# Reading a nanobody interface, substitution by substitution

The target is a DUF968 domain-containing protein from Sphingomonas.

Target sequence: MKSAKADAGLRCRQHLQWIRGHVCAVCGTRGDEANKIEAAHVRRAANSGVSIKPSDAYTVPLCAACHRESHRGEKSFEAKNNVDLMAIAQGLYRKSPHRLNLADPWGA

Starting nanobody: QLQLVESGGGLVQAGGSMRLSCAASGTIIDGAIGWHRQAPGKQRELVAKIVGRKLTYDDSVKGRFTISRDNTKNTVYLQMNSLKVEDTAVYYCAADSLWEPGVRYWGQGTQVTVSS

Structure prediction before any mutation:
């Protein structure tokens, strides 16, 4: 038996793997060896100013190219591409077969 | 369940135009949707795709084909102008779910034949 006290309700590898199976939420590519689909955390969900990444519930599928571009400025990336990454993360969390391993950050 | 039905294919002379329609039923199209084609003896290839407002075209059709969407009819169109014999293929509508991994829906296909 193992205690997961450092990642209680915050981390779920199975959820991230499930996210990586989706098309890119921005460009729709299915990805390939050169441009893989990554589980991208919605960066504004992180605690103030700290480099600690948000809960795995706040993830969206982005291809490597889109993920790199989002790191240049998340809000400007969303505006340029007319997407709401937080809304997409919420929708994916609610559909995830692994959602009960992650504390519900939207609280129903 | 998303079901896709293509229409609008047929025979057309080179240089001509044709519009394909892809009507979706069952659920609202809220994923990546577009057109693929398969010529005899070739692999199916992407022609054009819409994701949200982002449009993507294969280089061989840029400037000649236009993809568009009418959300009130839950329908996607492919306007094909300046058609070439090389555009002859079965054209398939395909949608990738944004919400379910690896799920892609295909229509039955519509034949487009461009005669010289």
């Amino acid at each position: 038996m193992k205690s997961a006290k450092a990642d209680a309700g915050l981390r779920c590898r199975q959820h991230l793997q499930w996210i990586r199976g989706h098309v890119c939420a921005v460009c729709g590519t299915r990805g390939d060896e050169a441009n893989k689909i990554e589980a991208a955390h919605v960066r504004r969900a992180a605690n103030s100013g700290v480099s600690i990444k948000p809960s795995d519930a706040y993830t969206v599928p982005l291809c490597a190219a889109c993920h790199r571009e989002s790191h240049r400025g998340e809000k400007s990336f969303e505006a340029k591409n007319n997407v709401d990454l937080m809304a997409i993360a919420q929708g994916l969390y609610r559909k995830s077969p692994h959602r009960l391993n992650l504390a519900d950050p939207w609280g129903a | 369940q998303l079901q896709l039905v293509e229409s609008g294919g047929g025979l057309v002379q080179a240089g001509g135009s044709m519009r394909l329609s892809c009507a979706a039923s069952g659920t609202i199209i809220d994923g990546a949707i577009g057109w693929h084609r398969q010529a005899p003896g070739k692999q199916r290839e992407l022609v054009a795709k819409i994701v949200g407002r982002k449009l993507t075209y294969d280089d061989s059709v840029k400037g000649r084909f236009t993809i568009s969407r009418d959300n009130t009819k839950n329908t996607v169109y492919l306007q094909m102008n300046s058609l070439k014999v090389e555009d002859t293929a079965v054209y398939y509508c395909a949608a990738d779910s944004l919400w379910e991994p690896g799920v892609r829906y295909w229509g039955q296909g519509t034949q487009v034949t461009v005669s010289s």

All structures and outcomes here are computed predictions, not laboratory measurements.

## Round 1: V51A and W99R

The binder's V51, in CDR2, rests on target loop residues V26, C27 and G28. Its W99, in CDR3, lies against target helix residues I88, G91, L92 and K95 and makes a backbone hydrogen bond to H22. Can V51A with W99R be regarded as beneficial?

Prediction: No, the pair is highly detrimental, and the starting design remains the current lead.

No reliable binding arrangement emerges. Shrinking one hydrophobic side chain and making another charged probably weakens two patches at once.

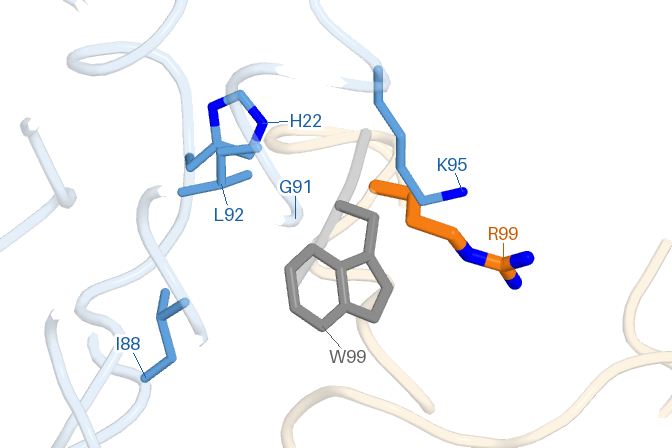
W99R overlaid on the earlier pose near target H22, I88, G91, L92 and K95, with the old side chain gray, the new one orange and target residues blue. Only one of the repeated predictions is pictured each time, with dashes for its possible hydrogen bonds; some don't hold up in repeat predictions, and the text doesn't count them.

## Round 2: G31Y, K54R and L98V

In the binder, G31 (CDR1) has no steady partner, K54 (CDR2) touches target C27, and L98 (CDR3) grazes target H22 through A25 and L92. Do G31Y, K54R and L98V improve modelled binding?

Prediction: Yes, by a large margin. This variant becomes the current lead.

R54 keeps target C27 and adds contact with V26, a salt bridge to E69 and a hydrogen bond to N81. Y31 finds no steady partner, and V98 stays peripheral. Arginine's long reach and multiple hydrogen bond donors are the likeliest explanation, though the substitutions are not tested separately.

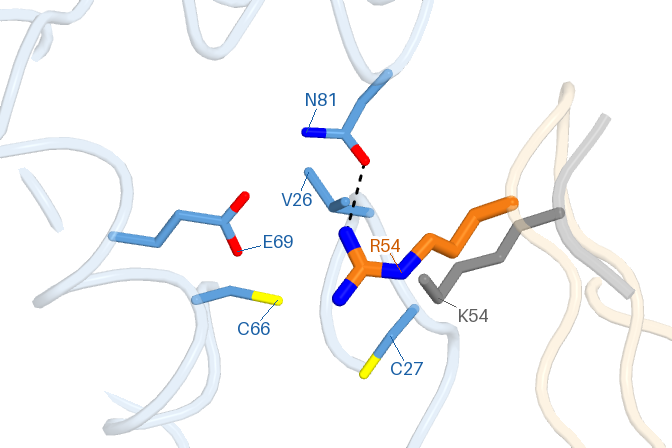
K54R among target V26, C27, C66, E69 and N81.

## Round 3: D30Y and R53N

The binder's D30 (CDR1) makes no lasting target contact, while R53 (CDR2) leans on target N82. Before D30Y and R53N go on an order sheet, are they expected to hurt?

Prediction: Yes, computed binding suffers, and neither is kept.

The shorter N53 only brushes target N81 and N82, and Y30 gains no partner. Lost reach could matter, but so could an indirect effect of tyrosine on CDR1.

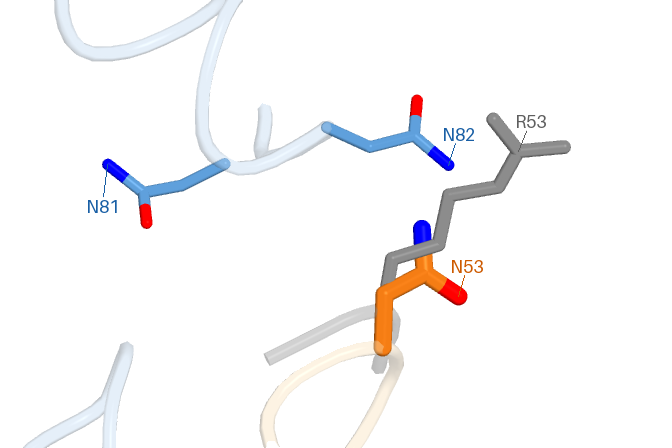
R53N beside target N81 and N82.

## Round 4: R53G and V98T

The binder's R53 meets target N82, and V98 lightly touches target H22, V23 and L92. Would R53G with V98T benefit the interface?

Prediction: No, the variant fares far worse than the current lead.

The nanobody cannot be placed with confidence. Glycine may loosen CDR2 while threonine adds polarity near hydrophobic residues, but the modest original contacts do not explain so large a drop.

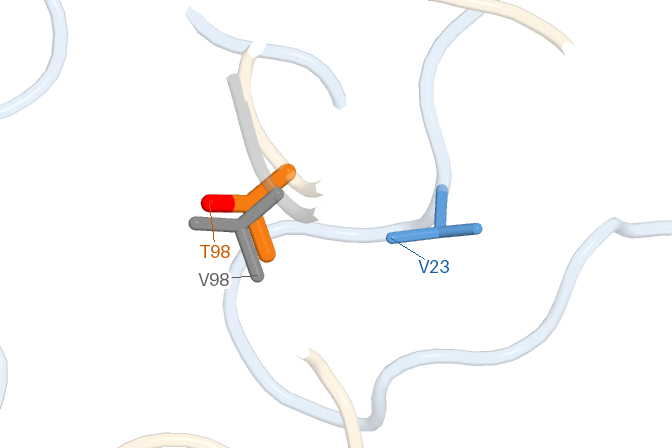
V98T next to target V23.

## Round 5: A32L, R54K and W99P

The binder's A32 (CDR1) skims target G28, R54 bridges to target E69, and W99 spans target H22 and the helix around L92. Do A32L, R54K and W99P raise predicted binding?

Prediction: No, it falls sharply, so the current lead stays.

There is no dependable model of the complex. Proline removes the aromatic ring and constrains the backbone, lysine may give up arginine's polar contacts, and leucine may crowd the target loop.

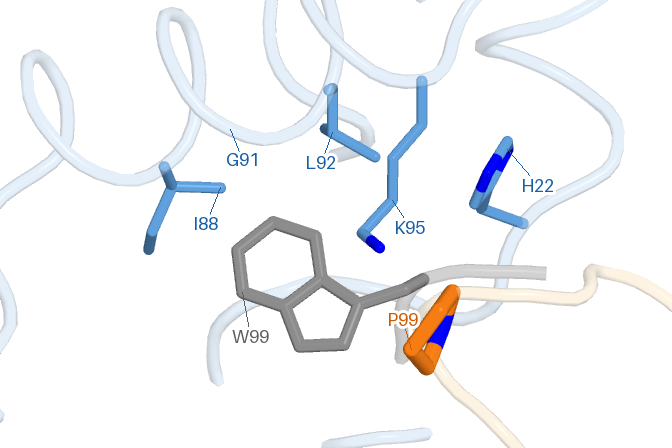
W99P overlaid on the earlier pose, with target H22, I88, G91, L92 and K95.

## Round 6: K49L and V98L

The binder's K49 (CDR2) lies against target G28 and hydrogen bonds to its backbone. V98 grazes target H22, V23 and L92. Is there a cost to ordering K49L with V98L?

Prediction: No, modelled binding improves greatly. Both substitutions enter the current lead.

L49 loses the hydrogen bond but stays against target G28, and L98 makes only faint contacts. Elsewhere, binder A32, V51 and W99 settle against target G28, V26 and I88, respectively. Leucine may be cheaper to bury than charged lysine, though position 98 could share the credit.

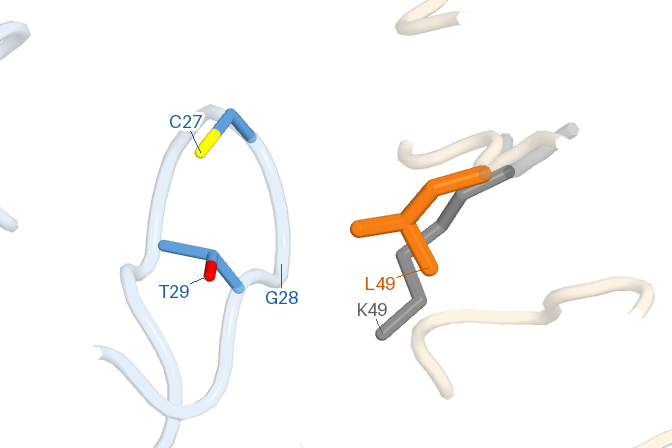
K49L beside target C27, G28 and T29.

## Round 7: V51K, D96E and P101T

The binder's V51 covers target V26 and C27. In CDR3, D96 touches target V23 and forms a salt bridge with R30, while P101 nestles against target W18, G21 and H22. Can V51K, D96E and P101T be considered helpful?

Prediction: No, together they are very harmful and are dropped.

No convincing complex forms in the model. Plausible causes include a charge on a nonpolar patch and the loss of proline's rigid ring.

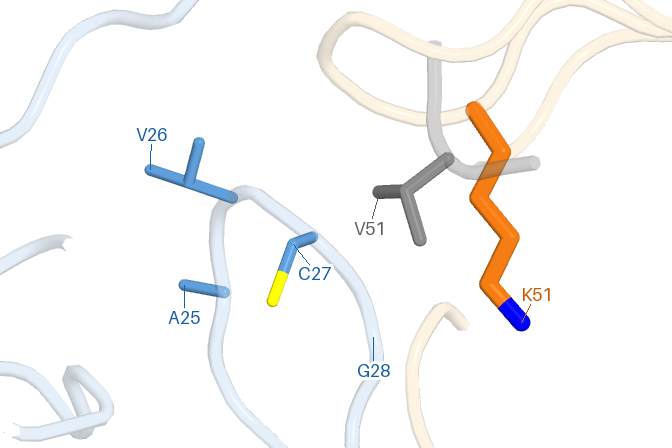
V51K near target A25, V26, C27 and G28.

## Round 8: L49K and V51I

The binder's L49 and V51 together cover target V26 through G28. Quick question: do L49K and V51I strengthen computed binding?

Prediction: No, it becomes much weaker, and the current lead stands.

K49 regains its hydrogen bond to target G28, and I51 spreads across target A25 through G28. However, binder A32 loses target G28, and R54 loses its salt bridge to target E69. The added charge or bulk may shift how the nanobody sits.

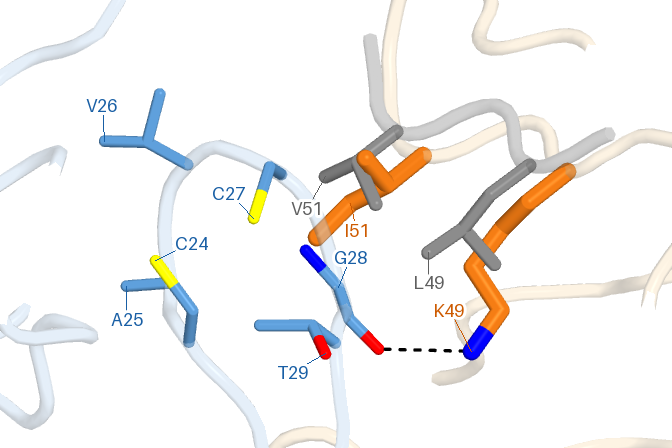
V51I and L49K along target C24 through T29.

## Round 9: S97V, P101Y and R104W

In CDR3, S97 brushes target V23, P101 fits against target W18, G21 and H22, and R104 touches target R30 despite their like charges. Would S97V, P101Y and R104W do any harm?

Prediction: Yes, expected binding suffers badly, and none is kept.

The variant's placement is uncertain. Two new aromatic rings may be more than this part of the interface can accommodate.

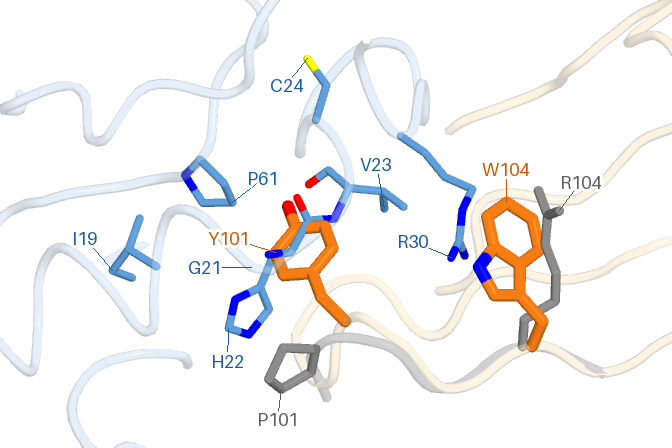
P101Y and R104W overlaid on the earlier pose, near target G21 through C24 and R30.

## Round 10: R53S, D96E and R104N

The binder's R53 contacts target N82, while D96 and R104 both meet target R30. Are R53S, D96E and R104N beneficial for engaging the target?

Prediction: No, they are detrimental, leaving the current lead unchanged.

E96 preserves the salt bridge and its contact with target V23 but no longer lies snugly against R30. S53 and N104 hardly reach their partners. This suggests that close fit matters alongside charge pairing.

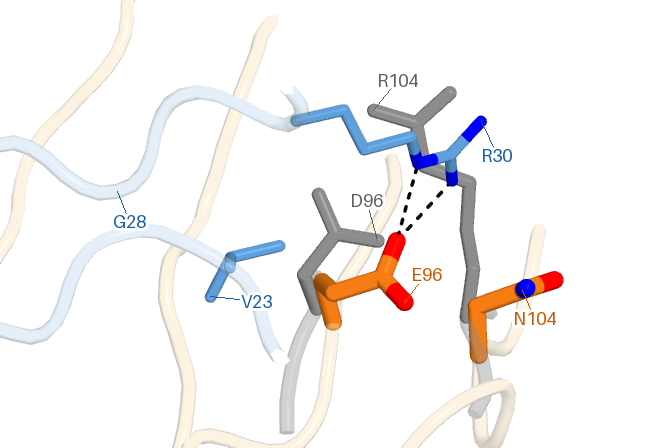
D96E and R104N with target V23, G28 and R30.

## Round 11: V51Y, D96W and G102E

The binder's V51 sits on target V26 and C27, D96 pairs with target R30, and G102 (CDR3) skims target G21. Do V51Y, D96W and G102E make a better binder?

Prediction: No, modelled binding is far worse, and all three are discarded.

No trustworthy pose results. Tryptophan cannot replace aspartate's salt bridge, and all three larger residues could crowd the target loop.

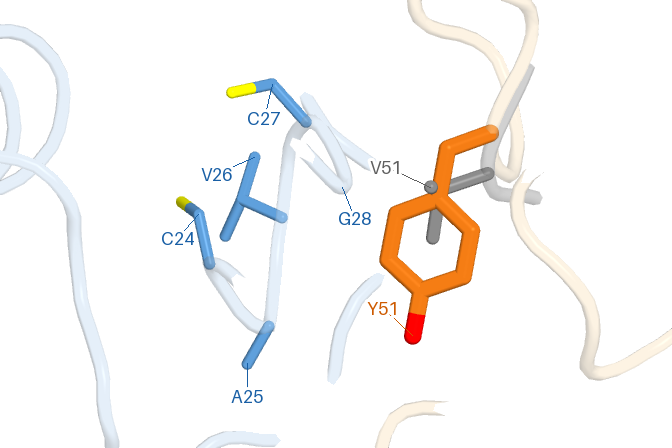
V51Y beside target C24 through G28.

## Round 12: R53G, R54S and W99L

The binder's R53 meets target N82, R54 engages target V26, C27, E69 and N81, and W99 covers the target helix. Before ordering R53G, R54S and W99L, should we expect a penalty?

Prediction: Yes, a large one, so the current lead holds.

G53 has no steady contact, and S54 makes only a hydrogen bond to the backbone of target V26. L99 retains target H22 and K95 but loses I88, G91 and L92. The smaller residues probably leave too much surface uncovered.

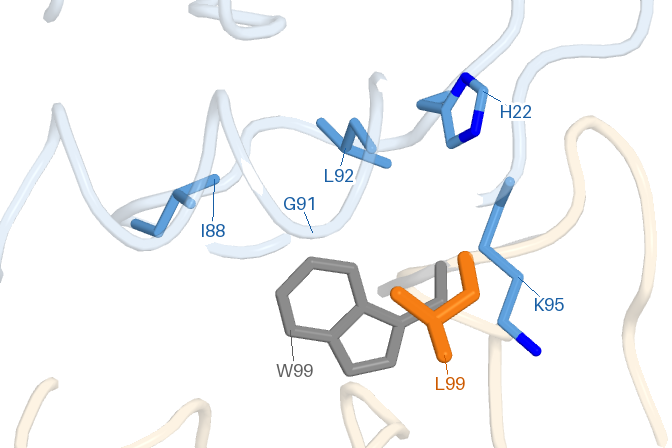
W99L with target H22, I88, G91, L92 and K95.

## Round 13: D96Y, W99F and P101Y

The binder's D96, W99 and P101 attach CDR3 around target R30, L92 and W18, respectively. Can D96Y, W99F and P101Y count as an improvement?

Prediction: No, the variant ranks far below the current lead.

Its contacts cannot be read reliably. Removing the acid, shrinking the tryptophan and replacing the proline may disturb all three attachment points.

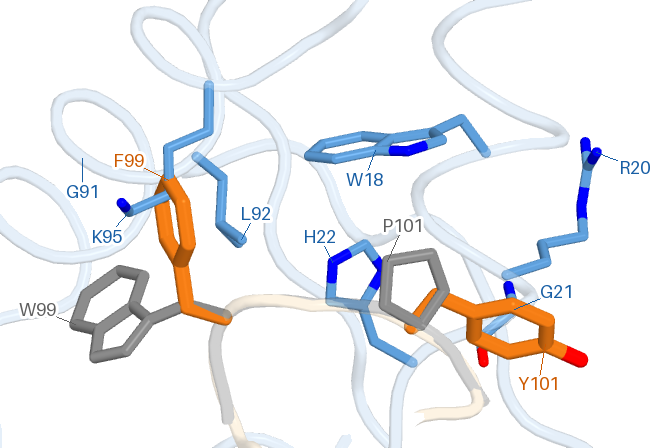
W99F and P101Y overlaid on the earlier pose, near target W18, G21, H22, L92 and K95.

## Round 14: V51F, R53K and L55T

In CDR2, V51 touches target V26 and C27, R53 touches target N82, and L55 has no regular partner. Do V51F, R53K and L55T increase predicted binding?

Prediction: No, it stays about the same, and the current lead is retained.

F51 extends across target A25 through G28, K53 meets target N81 and N82, and T55 remains unengaged. Position 51 apparently has room for a larger hydrophobic residue, although broader contact brings no net gain here.

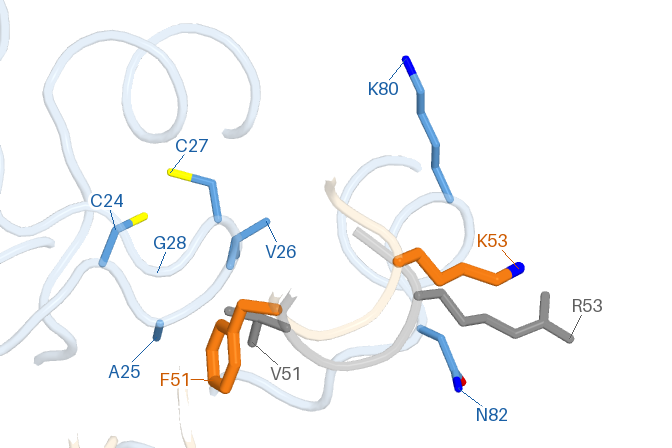
V51F and R53K with target C24 through G28, K80 and N82.

## Round 15: V51F and R104E

The binder's V51 rests on target V26 and C27, and R104 sits beside the similarly positive target R30. Would ordering V51F with R104E mean sacrificing anything?

Prediction: Yes, computed binding declines, and the pair is set aside.

F51 again spans target A25 through G28, and E104 forms a salt bridge with target R30, but binder R54 loses its bridge to target E69. Since V51F is tolerated in round 14, suspicion falls on R104E, despite its attractive charge pairing.

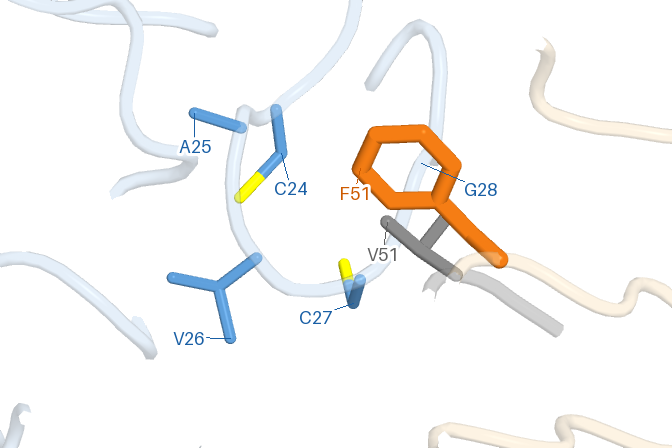
V51F against target C24 through G28.

## Round 16: L49K, V51I and R54S

The binder's L49, V51 and R54 line target V26 through G28, with R54 also reaching target E69 and N81. Can L49K, V51I and R54S be regarded as favorable?

Prediction: No, they are strongly unfavorable and are not carried forward.

K49 and S54 hydrogen bond to the target backbone, and I51 touches target A25 and C27. These contacts seem a poor trade for arginine's polar network and binder A32's lost contact with target G28.

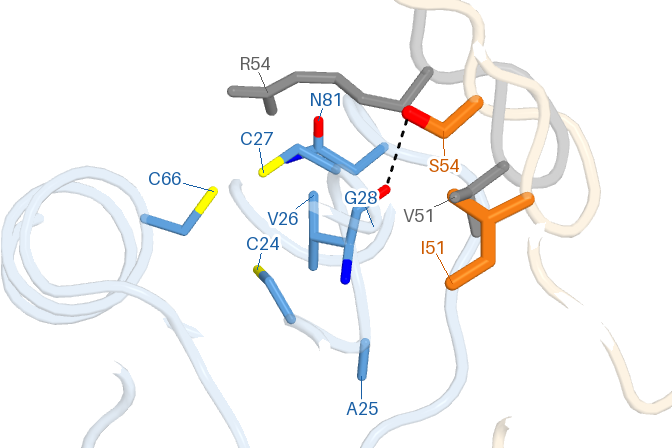
R54S and V51I near target C24 through G28, C66 and N81.

## Round 17: L49I, D96P and G102A

The binder's L49 touches target G28, D96 engages target V23 and R30, and G102 grazes target G21. Does modelled binding go up with L49I, D96P and G102A?

Prediction: No, it drops steeply, and the current lead remains.

The model finds no settled arrangement. Proline cannot make the salt bridge, and both CDR3 substitutions restrict the backbone, possibly reshaping the loop. The effect of L49I cannot be separated out.

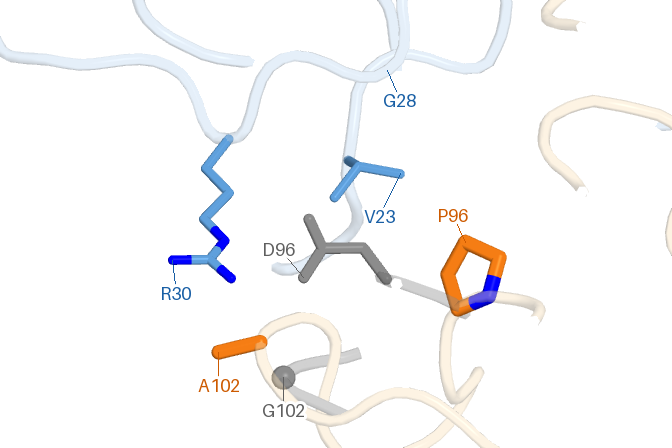
D96P and G102A with target V23, G28 and R30.

## Round 18: Y31F and R53N

The binder's Y31 has no steady target contact, and R53 leans on target N82. Are Y31F and R53N expected to hurt binding?

Prediction: No, they are essentially neutral, and the current lead is kept.

F31 stays unengaged, while N53 just brushes target N81 and N82. This points toward D30Y as the problem in round 3, although the lead has changed since then.

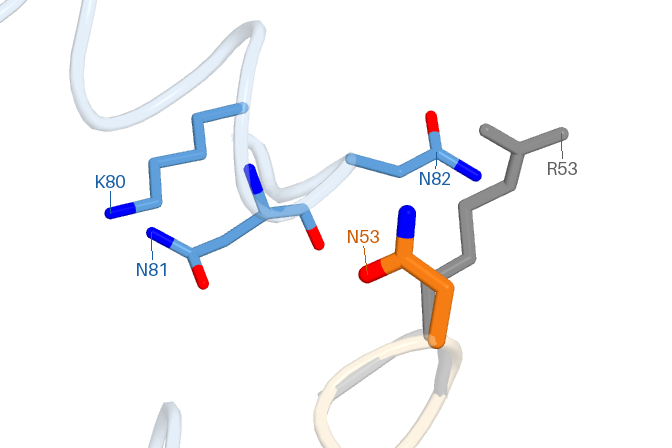
R53N beside target K80, N81 and N82.

## What this target wants from a binder

The best design in the series comes from round 6. It carries G31Y, K49L and K54R and is predicted to bind far better than the start, with a confidently modelled interface.

Final nanobody: QLQLVESGGGLVQAGGSMRLSCAASGTIIDYAIGWHRQAPGKQRELVALIVGRRLTYDDSVKGRFTISRDNTKNTVYLQMNSLKVEDTAVYYCAADSLWEPGVRYWGQGTQVTVSS

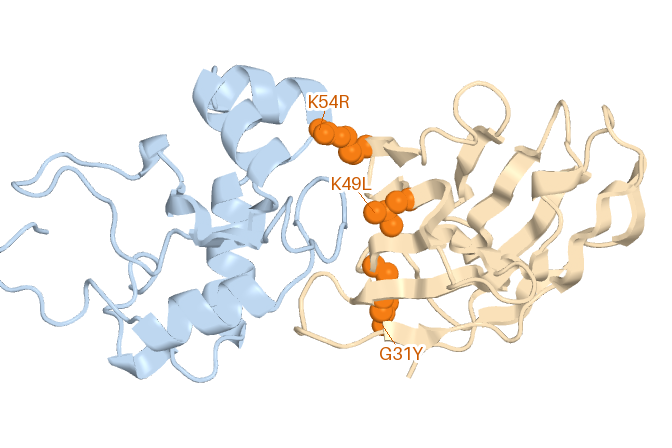
The final complex, with the target pale blue, the binder pale orange and side chains that differ from the start as orange spheres.

Because substitutions always come in groups, preferences at single positions are inferences. In CDR2, the predictions favor nonpolar cover for target V26 through G28: leucine at 49 and valine at 51, with phenylalanine tolerated there and CDR1's small A32 alongside. They also favor arginine at 54 to reach target E69 and N81. Binder positions 31, 53 and 55 appear more forgiving, although both variants with glycine at 53 fare badly.

In CDR3, the predictions favor aspartate at 96 against target V23 and R30, tryptophan at 99 across the target helix from I88 to K95, and proline at 101 against target W18, G21 and H22, with binder G102 and R104 retained. They argue against lysine at 49 or 51, smaller side chains at 54 or 99, bulky rings at 96 or 101, and assuming that an extra hydrogen bond or salt bridge will improve the interface as a whole.